# Antibody Fv substitutions against excinuclease ABC subunit C

The target was excinuclease ABC subunit C from Bacteroidota, possibly a single domain of it: MEYVVYILFSEKLNKYYVGYTNDLSERIERHNTSRSKYTSRGIPWKLLKVYPCKDRSEAVQLEKVIKGKGARRYMEDKK

The starting Fv, with its heavy chain (HC) and light chain (LC) each numbered sequentially: VH: EVKLEESGGGLVQPGGSMKLSCVASGFDIDQEYMNWVRQSPEKGLDWVAEIDDEFFEYVTHYAESVKGRFTISRDDSKNSVYLQMNNLRPEDTGIYYCTPLSWSIAYWGQGTLVTVSA VL: DVVMTQTPLSLPVSLGDQASISCRSSQSLLSSFGINVLHWFLQKPGQSPKLLIYKASNRASGVPERFSGSGSGTDFTLKISRVEAEDLGVYFCSQVLHIPRTFGGGTKLEIK

The predicted pose of the binder on its target:
């Protein structure tokens, strides 16, 4: 499976999360069933965007770009 | 090429301690939860412990048989996972594997043999 | 704990035969999104386990088309359409949805 960069949003926390994965359904379920302090407070986490990548290296680079620019701004600029 | 290299096993007396190490190459563990699984003739494949990634605050889970005795840890900058084993028992004897065991990825190393015997 | 029961424990075959291995779980392996989180592994003699099938029916990279997985919920099957010598070894099913993670007892595929 190829890698993706994805953006989640928690309305509860009013916060974005940017990550990458080769199994998006697993990652979303982990975010929304997490028992960790931070992640559990943000449930439900909603998927906003998925950016396909050809390999892990591209995903890591894109994740850094999105985190540096800010997820909201990146999504708006990419319209 | 994906590799997982477990090390640190050997012969130890009951009540002793041992620390296992696992180094991954060919993939990064930073977004994977990592596991120790052991294999013995008596119990077959027997899950030992897991540790989540940094985003999930490195939350750990342990098999009931090892709780309070074993501690899993990771160092993502070294692409490594560790298992500190204390108060070892003969039933802890087996080959210990380090593996991500995700929903779509499961790489296994060669394992490291732990023998707990007087 | 989710108990994983494999049958048969030993499966003698001739090369070219079809083989079928059953795995039953004591609890449903359907995730909240309807995904069956069951894996099949092969451990060849002297080797570590290797992933064959993930999410009940998806072949891992490099796994021949003669391997197929099916089933849902609590009942799962691995089929090998024409057994080759390289397929001999012990097959394990595993669930990675529930904690603790659990494994079947194994099915040894061997020559008659």
């Amino acid at each position: 499976m190829e890698y993706v960069v994805y953006i989640l949003f928690s309305e509860k926390l009013n916060k974005y999360y940017v990550g990458y994965t080769n199994d998006l359904s697993e990652r979303i379920e982990r975010h929304n069933t997490s028992r960790s302090k931070y992640t559990s407070r943000g449930i439900p986490w909603k998927l906003l965007k998925v950016y396909p990548c050809k390999d892990r290296s591209e995903a890591v680079q894109l994740e850094k770009v999105i985190k540096g620019k800010g997820a909201r701004r990146y999504m708006e600029d990419k319209k | 090429e994906v590799k997982l290299e477990e090390s640190g096993g050997g012969l130890v007396q009951p009540g002793g301690s041992m620390k296992l190490s696992c180094v991954a190459s060919g993939f990064d563990i930073d977004q994977e939860y990592m596991n120790w699984v052991r294999q013995s003739p008596e119990k077959g494949l027997d899950w030992v412990a897991e540790i989540d990634d940094e985003f999930f605050e490195y939350v750990t889970h342990y098999a009931e048989s090892v709780k309070g005795r074993f501690t899993i840890s990771r160092d993502d900058s070294k692409n490594s996972v560790y298992l500190q084993m204390n108060n070892l028992r003969p039933e802890d004897t087996g080959i210990y594997y380090c593996t991500p065991l995700s929903w779509s990825i499961a790489y296994w190393g060669q394992g490291t043999l732990v023998t707990v015997s007087a | 704990d989710v108990v994983m029961t494999q049958t048969p424990l030993s499966l003698p075959v001739s090369l070219g035969d079809q083989a079928s291995i059953s795995c039953r779980s004591s609890q449903s392996l359907l995730s909240s999104f309807g995904i069956n989180v069951l894996h099949w592994f092969l451990q060849k003699p002297g080797q570590s386990p290797k992933l064959l099938i993930y999410k009940a029916s998806n072949r891992a990279s490099g796994v021949p088309e003669r391997f197929s997985g099916s089933g849902s919920g609590t009942d799962f099957t691995l089929k090998i359409s024409r057994v080759e010598a390289e397929d001999l070894g012990v097959y394990f099913c595993s669930q990675v949805l529930h904690i603790p993670r659990t494994f079947g007892g194994g099915t040894k595929l061997e020559i008659k």

All structures and effects on binding described here came from computational prediction, not from laboratory measurement.

## 1. HC F55S

HC Phe55, in CDR-H2, packed against target Tyr17, His31 and Thr39. Replacing it with serine gave a better predicted binder, which became the incumbent. HC Ser55 hydrogen-bonded to target Arg27, while HC Phe56 gained packing on that arginine and the HC Gln31 backbone bonded to target Arg30. Although the HC Trp103 backbone lost its bond to target Glu26, the smaller, polar residue probably let its neighbors settle against the target helix.

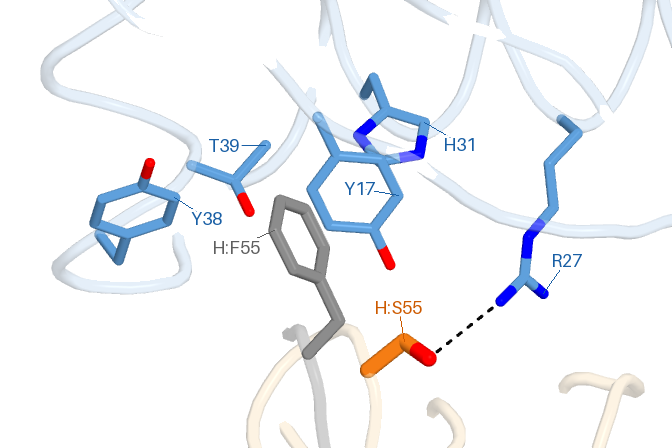
HC F55S is shown with target Tyr17, Arg27, His31, Tyr38 and Thr39, with the old side chain in gray, the new one in orange and target residues in blue. Here and below, any dashes link polar atoms that lie close in one sampled model; the text counts only contacts that most of the models share.

## 2. HC Y33V

In CDR-H1, HC Tyr33 rested on target Arg30. The valine mutant was a better predicted binder and was carried forward. HC Val33 packed on the same arginine, so the ring appeared dispensable, but the contacts did not explain the gain.

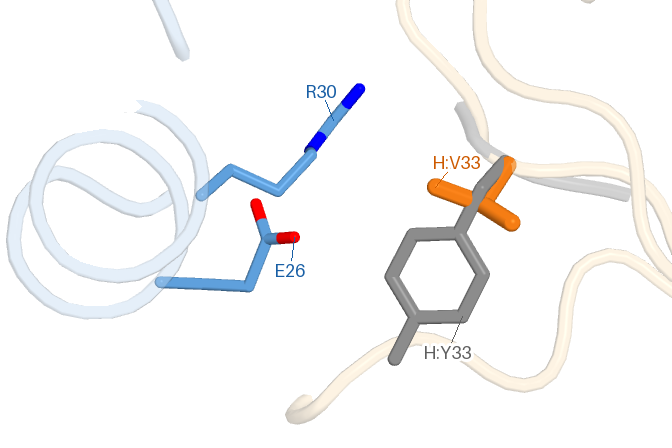
HC Y33V is shown beside target Glu26 and Arg30.

## 3. HC E32K

This substitution reversed the charge of HC Glu32, a CDR-H1 residue that only grazed target Arg30. Predicted binding was essentially unchanged, and the incumbent stayed. HC Lys32 hydrogen-bonded to target Asn22, and HC Ser104 picked up packing on target Met1. Charge seemed to matter little at this lightly engaged position.

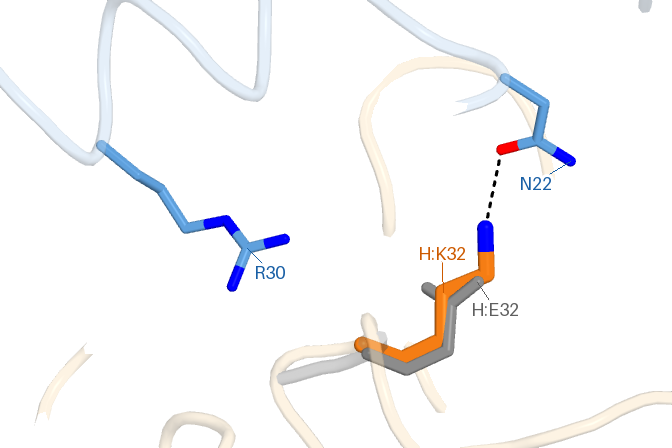
HC E32K is shown with target Asn22 and Arg30.

## 4. HC F56Y + HC S104F

HC Phe56, in CDR-H2, lay against target Arg30, His31, Ser34 and Thr39, and HC Ser104, in CDR-H3, hydrogen-bonded to target Asp23. The double mutant was a poorer predicted binder and was set aside.

HC Tyr56 kept the packing, also touched target Arg27 and hydrogen-bonded to target His31. HC Phe104 lay on target Asn22 and Asp23 without the serine's bond. Meanwhile, target Arg27 lost its salt bridge to HC Asp53 and its hydrogen bond to HC Ser55. These polar losses may have outweighed the additions, though neither substitution could be blamed individually.

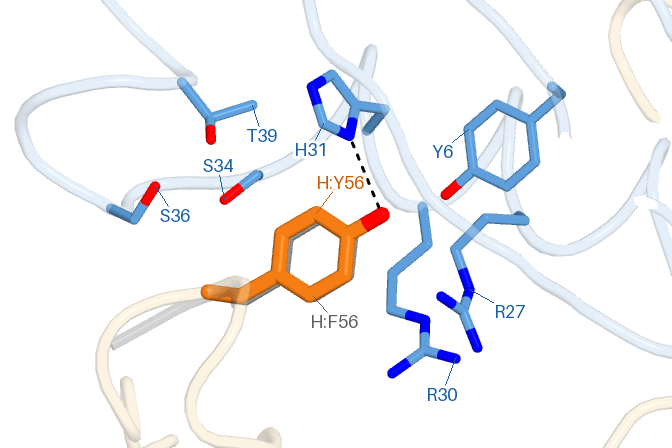
HC F56Y is shown among target Tyr6, Arg27, Arg30, His31, Ser34, Ser36 and Thr39.

## 5. HC D52G

HC Asp52, in CDR-H2, formed a salt bridge with target Arg30. With glycine in its place, the Fv was a far poorer predicted binder, and the mutant was dropped. HC Gly52 made no stable target contact, and target Arg30 also lost its links to HC Asp53 and the HC Gln31 backbone, despite some new contacts elsewhere. The carboxylate probably held the arginine in position for these other partners, and glycine may also have loosened the loop.

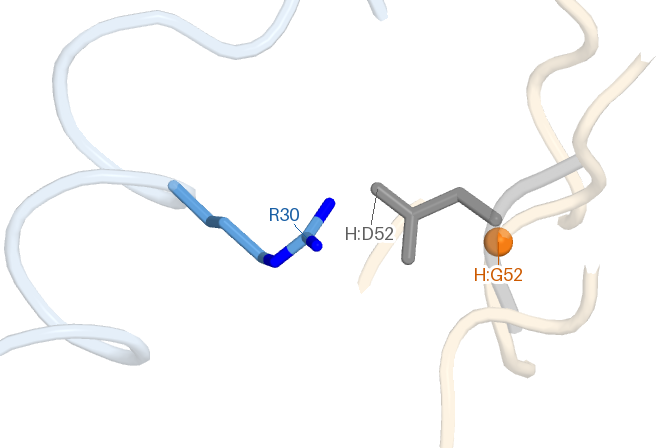
HC D52G is shown next to target Arg30.

## 6. HC V59L

HC Val59, in CDR-H2, packed on Ser36 in a target loop. Leucine made the design neither a better nor a poorer predicted binder, so valine remained. HC Leu59 lay on target Arg35 and Ser36, and HC Glu57 gained packing on target Tyr38. Extra hydrocarbon against this polar loop apparently offered little.

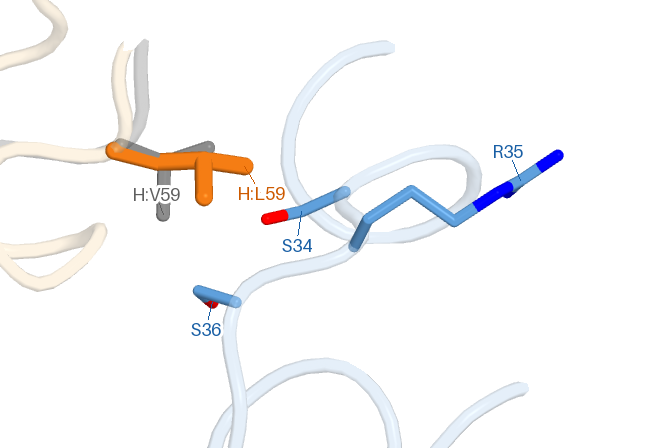
HC V59L is shown with target Ser34, Arg35 and Ser36.

## 7. HC S104R

Arginine replaced HC Ser104, the hydrogen-bond partner of target Asp23. The mutant was a comparable predicted binder and did not displace the incumbent. HC Arg104 packed on target Asp23 and bonded to the backbone of target Asn22. No salt bridge formed despite the opposite charges, so the substitution seemed merely to trade one polar contact for another.

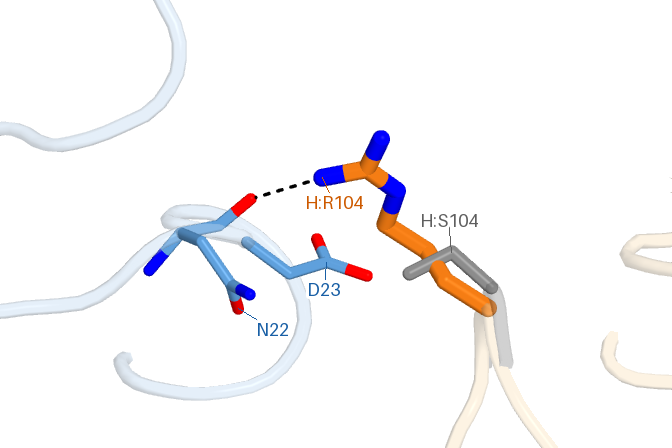
HC S104R is shown beside target Asn22 and Asp23.

## 8. HC D30E + HC D52T

HC Asp30, in CDR-H1, was salt-bridged to target Arg56, as HC Asp52 was to target Arg30. Changing both produced a far poorer predicted binder, which was discarded.

HC Glu30 kept the charge but scarcely reached target Tyr20 or Arg56, suggesting that its length was a poor fit. HC Thr52 only brushed target Arg30, which again lost HC Asp53 and the HC Gln31 backbone as partners, although it gained a salt bridge to HC Glu50. The resemblance to HC D52G suggested that losing HC Asp52 could account for much of the decline, but the effects were not separated.

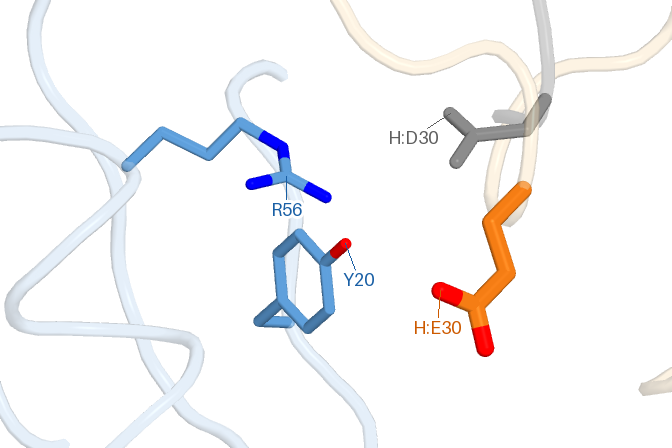
HC D30E is shown with target Tyr20 and Arg56.

## 9. HC F56Q

Here glutamine replaced the HC Phe56 ring that covered target Arg30, His31, Ser34 and Thr39. The result was a far poorer predicted binder, and phenylalanine was retained. HC Gln56 offered only a hydrogen bond to target Ser34. HC Ser55 lost its bonds to target Tyr17 and Arg27, while its backbone and HC Glu57 found other contacts nearby. A flexible amide probably could not replace a broad ring that buried this surface and steadied the loop.

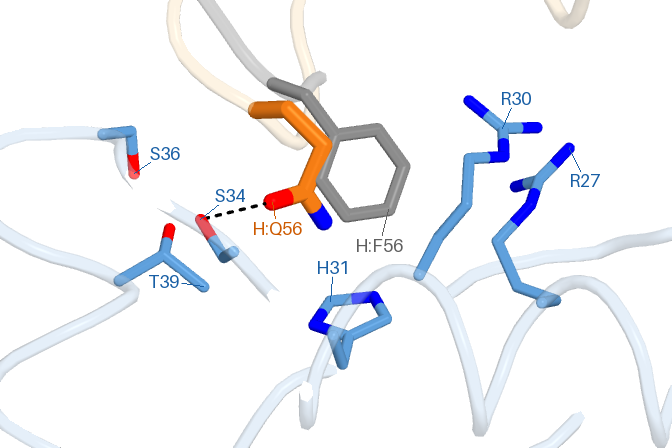
HC F56Q is shown among target Arg27, Arg30, His31, Ser34, Ser36 and Thr39.

## 10. HC E57Y

HC Glu57, in CDR-H2, packed on target Ser36 and Lys37 and hydrogen-bonded to the backbone of target Lys37 and Tyr38. The tyrosine mutant was about as good a predicted binder, leaving the incumbent in place. HC Tyr57 packed on target Tyr38 and Thr39, and target Arg35 gained salt bridges to HC Glu50 and Asp52. However, HC Phe56 lost contact with target Ser34 and Thr39, so gains and losses may have canceled.

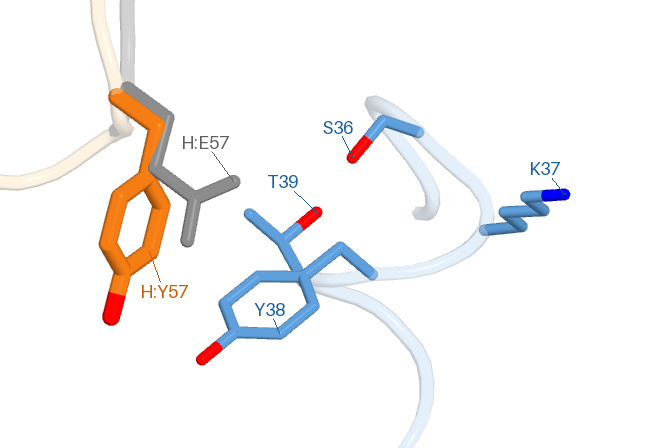
HC E57Y is shown with target Ser36, Lys37, Tyr38 and Thr39.

## 11. HC S104N

HC Ser104, still bonded to target Asp23, was changed to asparagine. Predicted binding stayed level, and serine was kept. HC Asn104 touched target Asp23 without hydrogen-bonding to it. Together with the arginine mutant, this implied that the serine's bond contributed little.

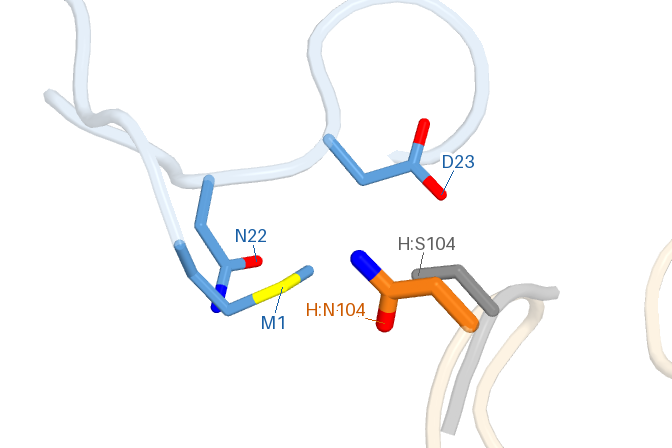
HC S104N is shown near target Met1, Asn22 and Asp23.

## 12. HC D53A + HC F56L

In CDR-H2, HC Asp53 formed salt bridges with target Arg27 and Arg30, while HC Phe56 spanned target Arg30, His31, Ser34 and Thr39. This pair of substitutions yielded a poorer predicted binder and was not adopted.

HC Ala53 made only glancing contact with target Arg30, and HC Leu56 packed on target His31 alone. HC Ser55 lost its bonds to target Tyr17 and Arg27, although HC Glu57 gained contacts with target Tyr38 and Thr39. The missing charge, the reduced packing or both could have been responsible.

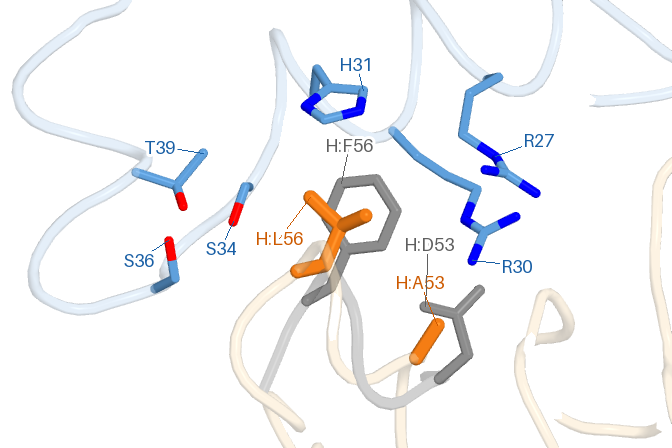
HC D53A + HC F56L is shown with target Arg27, Arg30, His31, Ser34, Ser36 and Thr39.

## 13. HC Q31R + LC F33N

HC Gln31, in CDR-H1, packed on target Tyr20, bonded to target Arg27 through its side chain, and reached target Arg27 and Arg30 through its backbone. LC Phe33, in CDR-L1, lay on target Ile28. The double mutant was a better predicted binder and became the incumbent.

HC Arg31 kept the backbone bonds and packed on target Tyr20 and Arg27, despite the latter's like charge. LC Asn33 hydrogen-bonded to the backbone of target Ser25. In addition, HC Glu32 bonded to target Asn22, and HC Glu50 and Asp52 formed salt bridges with target Arg35. This wider polar network may have supplied the gain, which could not be assigned to either substitution.

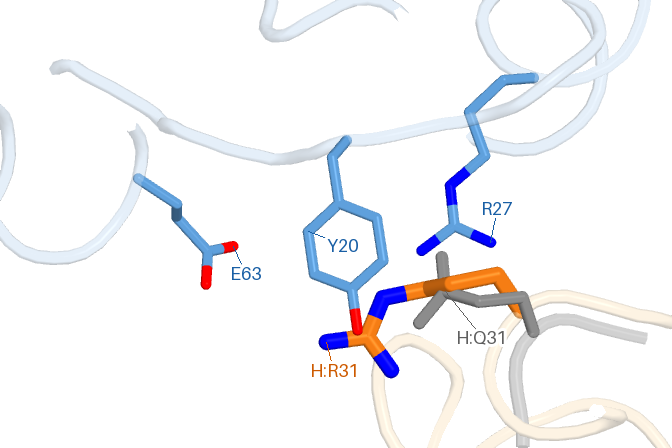
HC Q31R is shown with target Tyr20, Arg27 and Glu63.

## 14. HC D30V

HC Asp30 hydrogen-bonded to Tyr20 on a target strand and paired with target Arg56. Valine made the Fv a poorer predicted binder, so aspartate stayed. HC Val30 hardly met either residue, and the recently gained links to target Asn22 and Arg35 disappeared. As the glutamate variant had suggested, this site probably needed a carboxylate with aspartate's short reach.

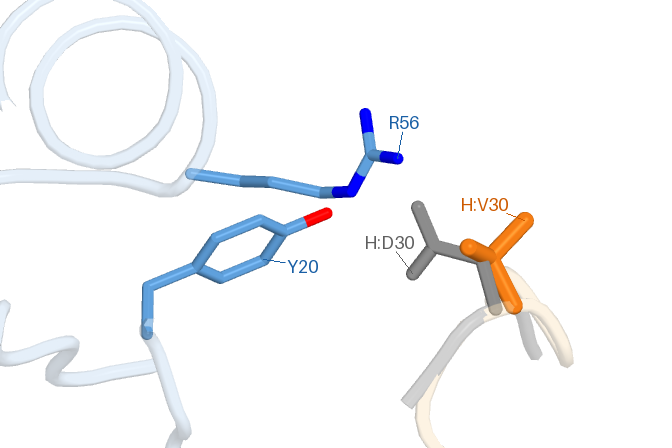
HC D30V is shown beside target Tyr20 and Arg56.

## 15. HC D53Y + LC N33F

Tyrosine replaced HC Asp53, the salt-bridge partner of target Arg27 and Arg30, while LC Asn33, bonded to the target Ser25 backbone, reverted to phenylalanine. This mutant was a far poorer predicted binder, and the incumbent stood.

HC Tyr53 only hydrogen-bonded to target Arg27, and LC Phe33 returned to target Ile28. HC Arg31 left target Arg27 for a salt bridge with target Glu63, and HC Asp30 lost its bond to target Tyr20. Removing an acid from among the arginines was a plausible cause, but the reversion may also have contributed.

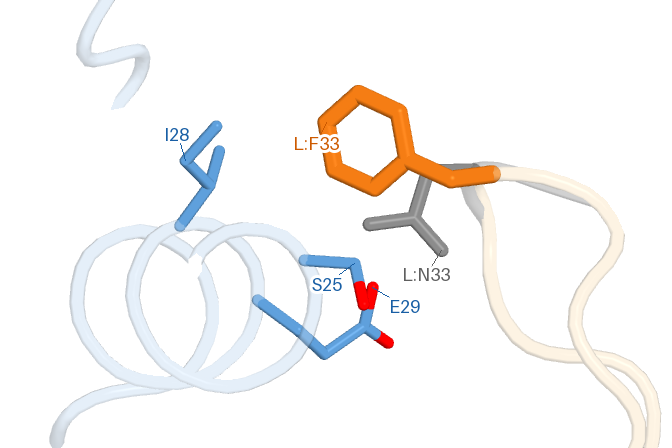
LC N33F is shown with target Ser25, Ile28 and Glu29.

## The resulting design and the target's preferences

The best design carried HC Q31R + HC Y33V + HC F55S + LC F33N. It was a far better predicted binder than the starting Fv, with moderate confidence in the modelled interface.

Its sequence was: VH: EVKLEESGGGLVQPGGSMKLSCVASGFDIDREVMNWVRQSPEKGLDWVAEIDDESFEYVTHYAESVKGRFTISRDDSKNSVYLQMNNLRPEDTGIYYCTPLSWSIAYWGQGTLVTVSA VL: DVVMTQTPLSLPVSLGDQASISCRSSQSLLSSNGINVLHWFLQKPGQSPKLLIYKASNRASGVPERFSGSGSGTDFTLKISRVEAEDLGVYFCSQVLHIPRTFGGGTKLEIK

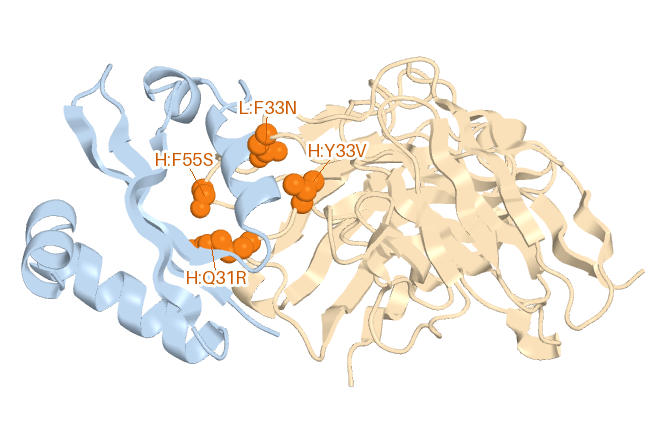
The final complex is shown with the target in pale blue, the binder in pale orange and side chains that differ from the start as orange spheres.

The predictions favored short acidic side chains facing the target's arginines: HC Asp52 at Arg30 and Arg35, HC Asp30 at Arg56 and, less certainly because it was never changed alone, HC Asp53 at Arg27 and Arg30. They also favored HC Phe56 across target Arg30, His31 and Thr39, supported by a small polar serine at HC position 55 and a compact valine at HC position 33. HC Arg31 and LC Asn33 were favored as a pair, while HC positions 32, 57, 59 and 104 tolerated the single substitutions tried without benefiting from them.

The changes to avoid, on these predictions, were removing the aspartates, giving up the HC Phe56 ring, and restoring bulky aromatics at HC positions 33 and 55.